The target is a rhodanese domain-containing protein, possibly a single domain of it.

Target sequence: MDNYIRSLDMKAIVSAKVEADSFIEMYNKGEAILLDVRYGFEHKVWGLPFTCNIPLNELPDRLGELPNDKIIVCACPESCRSNIAKQYLSLKGFNAKILTCGMLTLMERLKGGKAKDLHLEA

Starting minibinder sequence: SDEEEREEVRSMFNDWADLLQNAINKRDITLEEFEILASFMYEEADEYEKNPELREDVEKFRKRLEELKKKVEAQQ

Predicted structure:
Amino acid sequence: MDNYIRSLDMKAIVSAKVEADSFIEMYNKGEAILLDVRYGFEHKVWGLPFTCNIPLNELPDRLGELPNDKIIVCACPESCRSNIAKQYLSLKGFNAKILTCGMLTLMERLKGGKAKDLHLEA
Amino acid sequence: SDEEEREEVRSMFNDWADLLQNAINKRDITLEEFEILASFMYEEADEYEKNPELREDVEKFRKRLEELKKKVEAQQ
């Protein structure tokens, strides 16, 4: 815990951001997952089917669903929920990051034929 | 509308407080961890307080954070 607390300076916060291209690369290598922290009803209205959806307030009850050996890239349309999720998961020992500019920017990056850039696994 | 924006902020504050409440209920957060996470929440709340229409919502949120802190302290 002491080493983790010392890592919470501003540089560590800035370096915790992941751009859409970087996420796609890590996902394709099996190194990262996308964690959608919106409510389940929001995810049912629209969402990315390859994501893991755990609402922010349910994280304390559902940490066991998250892989311990991958980067957890937290996302929402607004950065506030994903920022808090990243901080909480980091406190709990996960390698957590934030998707810069949220899920809408990732959707735009994967629009049309560009969707093939993300390699879905069975 | 301004009321829709205020509802979004209230929902966000509730999500943040519910995260902390649920961690406290599981006894899965120390006072030190609480204070670290809460510091990010206070910083964000300070930005929302710059909008006078949100001042009351920010104050209610801060009061709830103080109440949650007391619960963590009682567990330590």
């Amino acid at each position: 815990m002491d080493n983790y607390i010392r890592s919470l300076d501003m540089k560590a916060i800035v370096s915790a951001k992941v751009e859409a291209d970087s996420f796609i690369e890590m996902y394709n290598k099996g190194e990262a997952i996308l964690l959608d922290v919106r409510y389940g009803f929001e995810h049912k209205v629209w969402g990315l089917p390859f994501t893991c959806n755990i609402p922010l307030n349910e994280l304390p009850d559902r940490l066991g669903e998250l892989p311990n050996d991958k980067i957890i890239v937290c996302a929402c349309p607004e950065s506030c929920r994903s920022n808090i999720a990243k901080q909480y998961l980091s406190l709990k020992g996960f390698n957590a990051k934030i998707l810069t500019c949220g899920m809408l920017t990732l959707m735009e990056r994967l629009k049309g034929g560009k969707a093939k850039d993300l390699h879905l696994e069975a | 509308s301004d009321e829709e924006e205020r509802e979004e902020v209230r929902s966000m504050f509730n999500d943040w407080a519910d995260l902390l409440q649920n961690a406290i209920n599981k006894r899965d957060i120390t006072l030190e961890e609480f204070e670290i996470l809460a510091s990010f929440m206070y910083e964000e709340a300070d930005e929302y307080e710059k909008n006078p229409e949100l001042r009351e919502d920010v104050e209610k949120f801060r009061k709830r954070l103080e109440e949650l802190k007391k619960k963590v302290e009682a567990q330590q």

All structures and effects on binding described here are computational predictions, not measurements.

Step 1 applies L19->W to the starting design, the initial reference, and is predicted to destabilize the complex strongly. Binder L19, in helix 1, rests against target P60 and Y88. With tryptophan there, no reliable binding arrangement emerges, perhaps because the indole is too large for the space leucine fills. The swap is discarded.

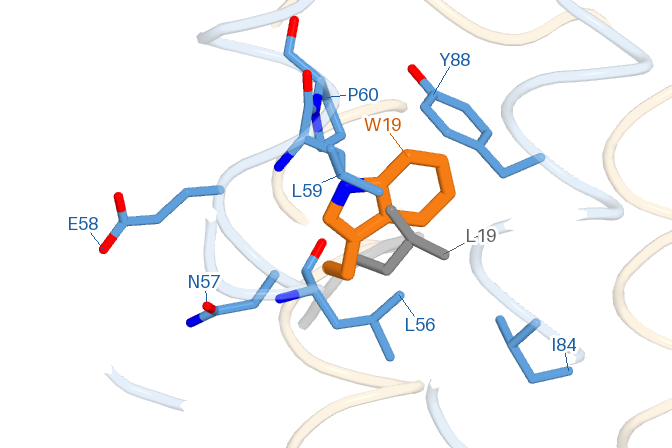
L19->W overlaid on the reference pose near target L56, P60 and Y88, with the old side chain gray, the new one orange and target residues blue. Throughout, dashed lines are the polar contacts of just the one model drawn; the text goes by what most predictions agree on, which may be fewer bonds.

Step 2 combines I29->G, E33->P and F40->Y, and a large destabilization is predicted. In the reference, binder loop residue I29 only grazes target K92. In helix 2, E33 lies against target L91 and forms a salt bridge with K92, while F40 meets target Q87. The variant cannot be placed with confidence. Proline removes the charge and may distort the helix, but its effect cannot be separated from the others. None is kept.

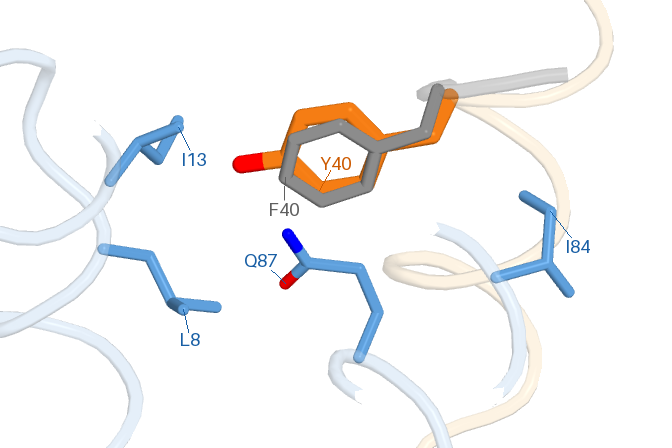
F40->Y overlaid on the reference pose, with target L8, I13, I84 and Q87.

In step 3, L19->F, A23->F and F40->M are together predicted to destabilize the complex severely. Binder L19 and A23 both touch target P60 from helix 1, and F40 touches target Q87. The variant's position on the target is uncertain. Aromatic rings one helical turn apart could crowd the surface around P60, although the swap at 40 may also contribute. The reference stands.

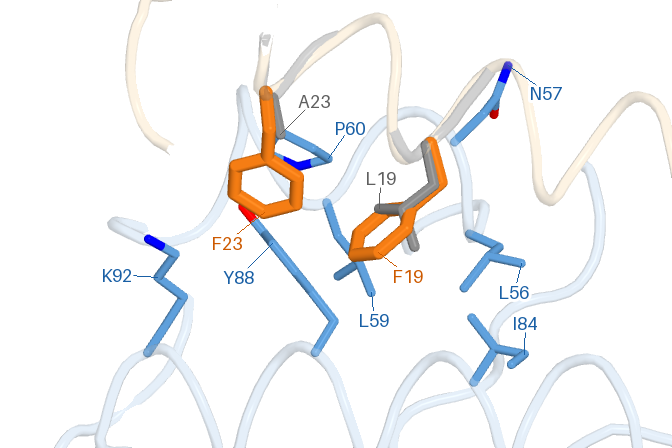
L19->F and A23->F overlaid on the reference pose, with target L56, P60, I84 and Y88.

Step 4, D28->E, is predicted to destabilize the complex. Binder D28, in the loop after helix 1, holds target K92 through a backbone hydrogen bond and a salt bridge. Glutamate preserves both, and binder A23 gains a contact with target Y88, so the contacts do not account for the loss. Aspartate stays.

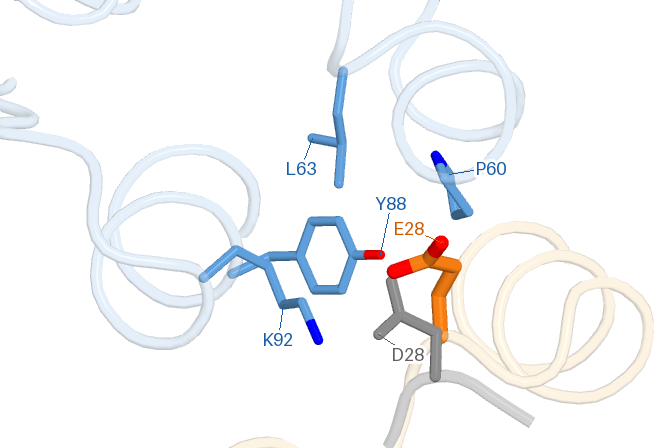
D28->E, shown with target P60, Y88 and K92.

Step 5 makes L19->V, for which the prediction is a less stable complex. Valine still touches target Y88, but it gives up leucine's contact with P60 and meets L56 instead. The shorter, β-branched side chain probably fills this hydrophobic site less well, and it is also less suited to a helix. Leucine is retained.

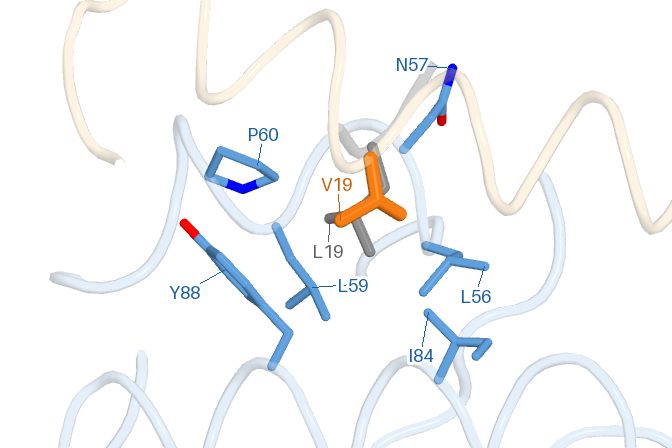
L19->V, shown with target L56, P60, I84 and Y88.

Step 6 introduces E33->D, L37->Q and F40->I, which are predicted to destabilize the complex greatly. All lie on the face of binder helix 2 that covers target Q87, Y88, L91 and K92, with L37 against Q87 and Y88. No dependable pose is found. Making L37 polar while shrinking the side chains on either side plausibly weakens the whole patch, though no single swap can be blamed. The set is dropped.

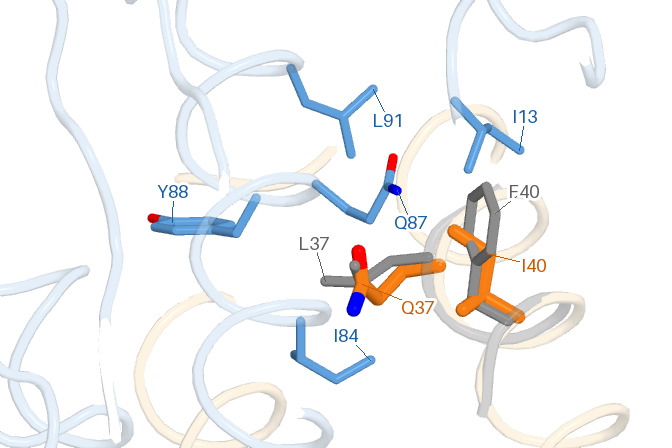
L37->Q and F40->I overlaid on the reference pose, with target I84, Q87, Y88 and L91.

With L19->Y in step 7, the complex is predicted to be far less stable. Leucine's packing against target P60 and Y88 gives way to a model with no well-defined interface. Taken with tryptophan, phenylalanine and valine, this suggests a site that suits leucine's size and shape, with little room for a ring. The reference is unchanged.

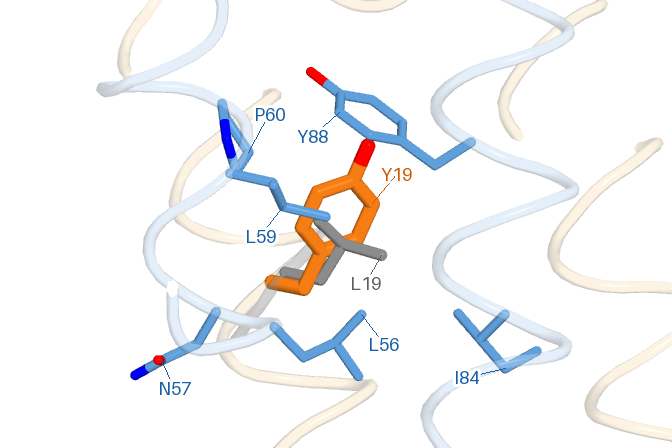
L19->Y overlaid on the reference pose, with target L56, P60, I84 and Y88.

Step 8, Y48->F, leaves predicted stability about the same. Binder Y48, in helix 2, only brushes target C80, and phenylalanine makes no consistent contact. Binder D18 also loses its contact with target N57. The tyrosine hydroxyl appears to add little at this edge of the interface, and the swap is not adopted.

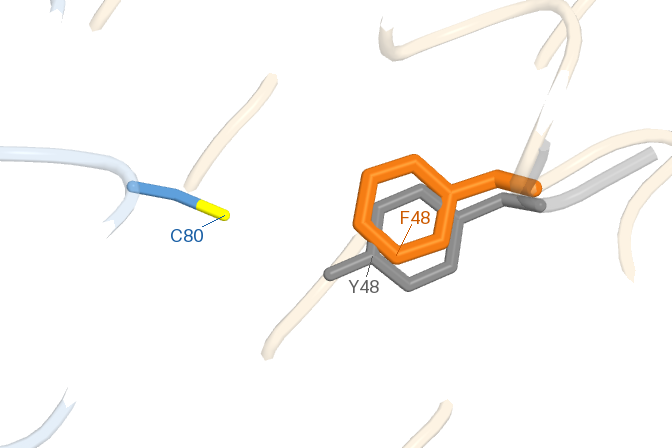
Y48->F, shown with target C80.

In step 9, D15->Q is predicted to stabilize the complex strongly. Binder D15, in helix 1, packs against and hydrogen-bonds to target Y39. Glutamine keeps the packing, extends it to L56 and N57, and hydrogen-bonds to N57, R81 and the backbone of V37. An unfavorable approach between binder E8 and target E78 also disappears. The gain likely comes from a longer side chain whose amide can both donate and accept hydrogen bonds, whereas aspartate can only accept them. This variant becomes the reference.

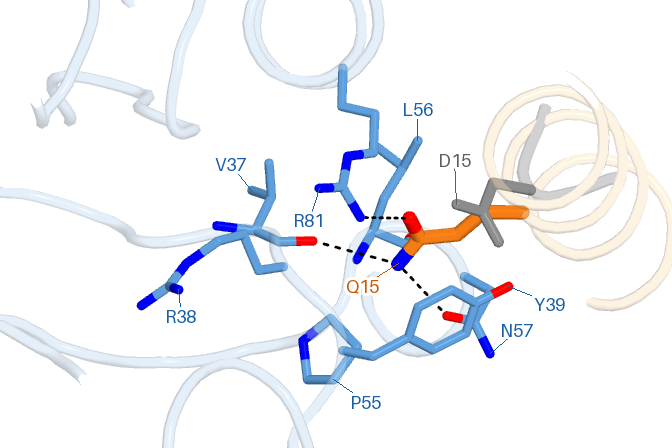
D15->Q, shown with target V37, Y39, L56, N57 and R81.

Step 10 groups Q15->P, A23->S and Y48->K, and destabilization is predicted. Proline touches target Y39 and R81 but makes none of glutamine's hydrogen bonds. Serine only skims target P60 and Y88, lysine finds no lasting partner, and binder K26 loses its contact with target D61. The missing bonds at 15, along with a proline inside helix 1, are a likely but unisolated cause. These swaps are set aside.

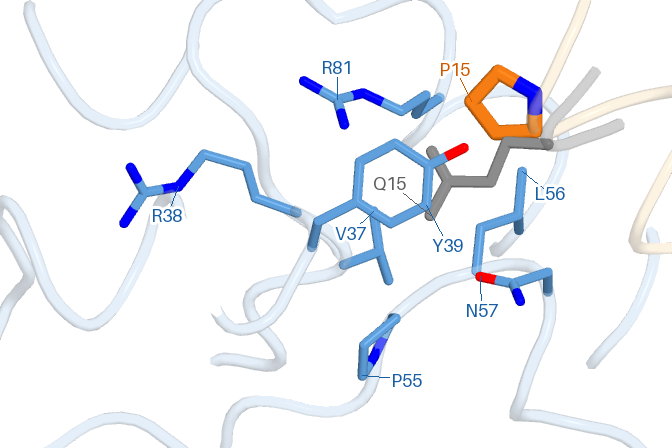
Q15->P, shown with target V37, Y39, L56, N57 and R81.

For step 11, S11->H, N22->Q and Y48->S are predicted to destabilize the complex markedly. At binder position 11 in helix 1, serine grazes target Y39, and histidine does little more, grazing Y39 and F41. Further along that helix, N22 hydrogen-bonds to the backbone of target N57, whereas glutamine bonds to D61 instead, still lying against P60. Binder Q15 also loses its bond to N57, and S48 has no regular contact. Weaker anchoring on N57 may explain the result, but the swaps are not tested apart. None is carried forward.

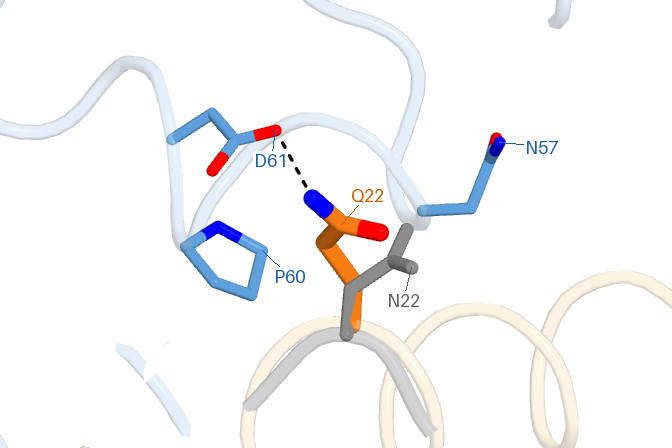
N22->Q, shown with target N57, P60 and D61.

Step 12 tries L19->W in the Q15 background, where it is predicted to destabilize the complex heavily. Binder L19 now sits among target L56, P60 and Y88, and tryptophan again leaves the pose unresolved. The extra hydrogen bonds nearby evidently do not offset the presumed crowding. Leucine remains.

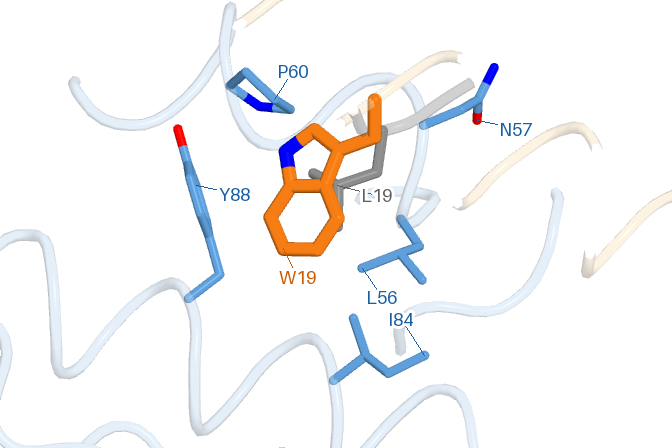
L19->W, shown with target L56, P60, I84 and Y88.

Step 13 makes Q15->D, W16->M and E44->T, yielding a complex predicted to be less stable. Aspartate touches target Y39, L56 and N57 and bonds to the N57 backbone, but lacks glutamine's bonds to target V37 and R81. Next to it, M16 keeps tryptophan's contact with target I84 and adds C80. In helix 2, T44 is as peripheral as E44 was, and elsewhere binder S11 gains a hydrogen bond to Y39. Given step 9, the return to aspartate is the most likely cause. The reference is kept.

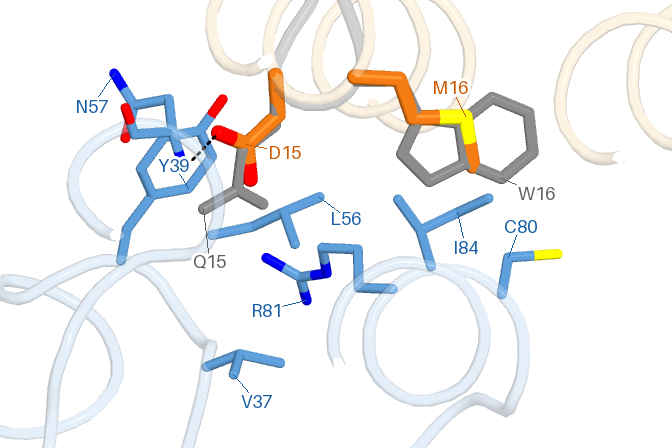
Q15->D and W16->M, shown with target V37, Y39, N57, C80, R81 and I84.

In step 14, S11->L is predicted to stabilize the complex. Where binder S11 scarcely reaches target Y39, leucine packs against both Y39 and F41. A flexible nonpolar side chain probably covers these aromatic rings better than the small serine or the more polar histidine of step 11. L11 joins Q15 in the new reference.

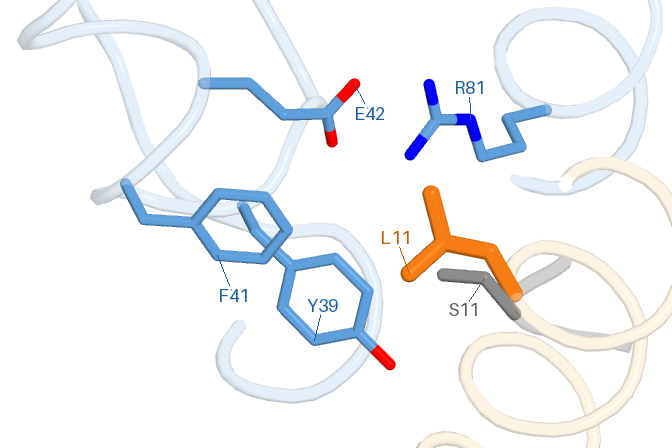
S11->L, shown with target Y39, F41, E42 and R81.

Step 15 brings together L11->I, D18->E and L37->P, with a large predicted loss of stability. In the reference, binder L11 covers target Y39 and F41, D18 in helix 1 touches target N57, and L37 lies against target Q87, Y88 and L91. The variant has no trustworthy pose. Proline could both strip away this packing and kink helix 2, so the result says little about the more conservative swaps beside it. All are discarded.

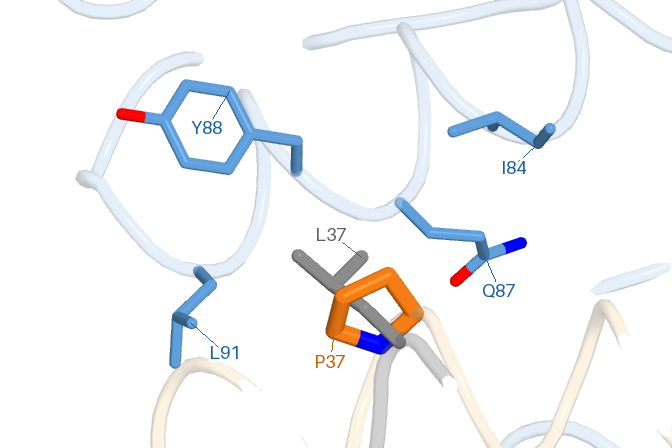
L37->P overlaid on the reference pose, with target I84, Q87, Y88 and L91.

Step 16 combines W16->E, A23->L and K63->Q, which are predicted to stabilize the complex. Binder W16 touches target C80 and I84, while glutamate touches L56 and I84. Leucine at 23 keeps alanine's contact with target P60 and also reaches Y88. Binder position 63, in helix 3, has no persistent target contact before or after.

Elsewhere, binder N22 gains a hydrogen bond to target D61 and binder E44 settles against target C80. Binder K26 stops packing against D61, and target K92 loses its backbone hydrogen bond with D28 and its salt bridge with E33. Fuller coverage of P60 and Y88 is a plausible source of the net gain, but credit cannot be assigned to any one swap. All three enter the reference.

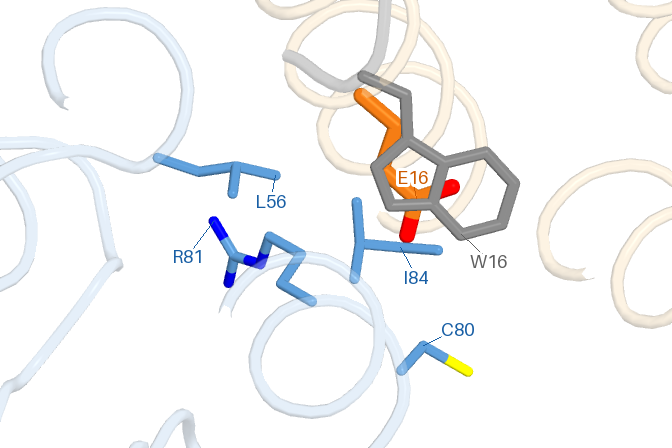
W16->E, shown with target L56, C80, R81 and I84.

Step 17, Y48->L, is predicted to make little difference to stability. Binder Y48 now rests on target C80, and leucine does not maintain that contact. In agreement with step 8, the position seems to contribute little. Tyrosine is left in place.

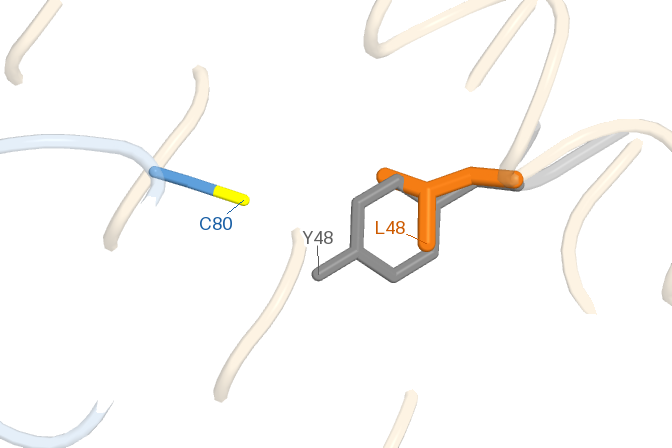
Y48->L, shown with target C80.

With D28->E in step 18, the complex is predicted to be about as stable as the reference. Glutamate gives up aspartate's salt bridge to target K92 and only brushes P60. Binder Q15 gains packing against target R81, while binder E33 loses contact with target L91. The salt bridge thus appears dispensable in this background, and glutamate offers no advantage here or in step 4. The swap is not taken up.

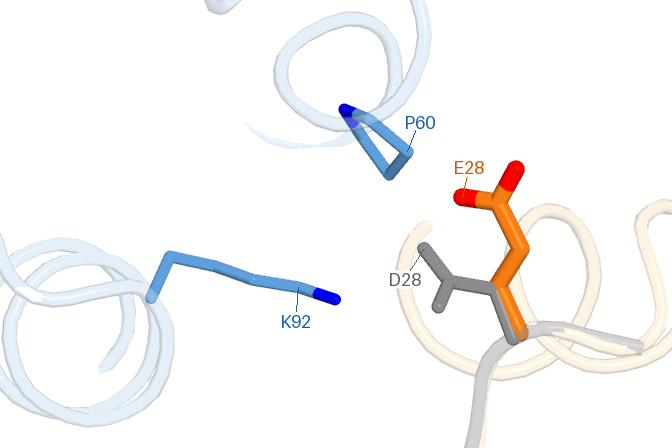
D28->E, shown with target P60 and K92.

The best design is the reference from step 16, carrying S11->L, D15->Q, W16->E, A23->L and K63->Q. Its interface is modelled with confidence, and the complex is predicted to be far more stable than with the starting design.

Final minibinder sequence: SDEEEREEVRLMFNQEADLLQNLINKRDITLEEFEILASFMYEEADEYEKNPELREDVEKFRQRLEELKKKVEAQQ

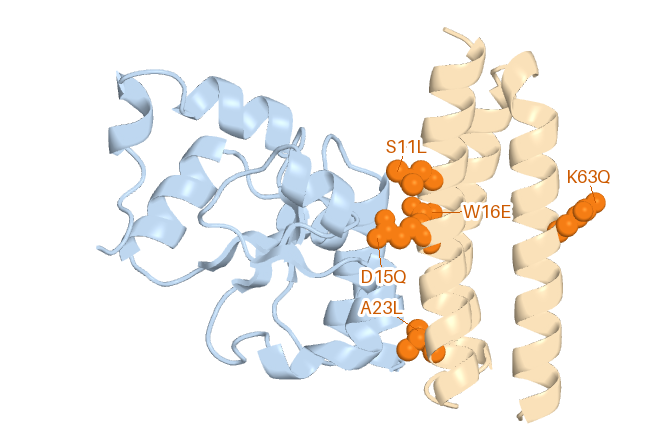
The whole final complex, with the target pale blue, the binder pale orange and the side chains that differ from the start as orange spheres.

Against this target, the predictions favor a binder whose first helix pairs a polar anchor with well-fitted aliphatic side chains. The clearest gain comes from glutamine at binder position 15, which hydrogen-bonds to target N57, R81 and the V37 backbone. Leucine is favored at 11, over target Y39 and F41, and at 19, among target L56, P60 and Y88. Leucine at 23, glutamate at 16 and asparagine at 22, which bonds to the target N57 backbone, also belong to the best design, though none is tested alone.

On helix 2, the predictions favor keeping the largely hydrophobic face formed by binder I36, L37, F40 and M41 against target I5, I84, Q87, Y88 and L91. The evidence here comes from modelled contacts and from combined swaps that include 37 or 40. Binder position 48 tolerates phenylalanine or leucine, and aspartate at 28, near target K92, does at least as well as glutamate. The changes to avoid are aromatic rings or valine at 19, aspartate at 15 and, judging from combined swaps, proline within either contacting helix or a polar side chain at 37.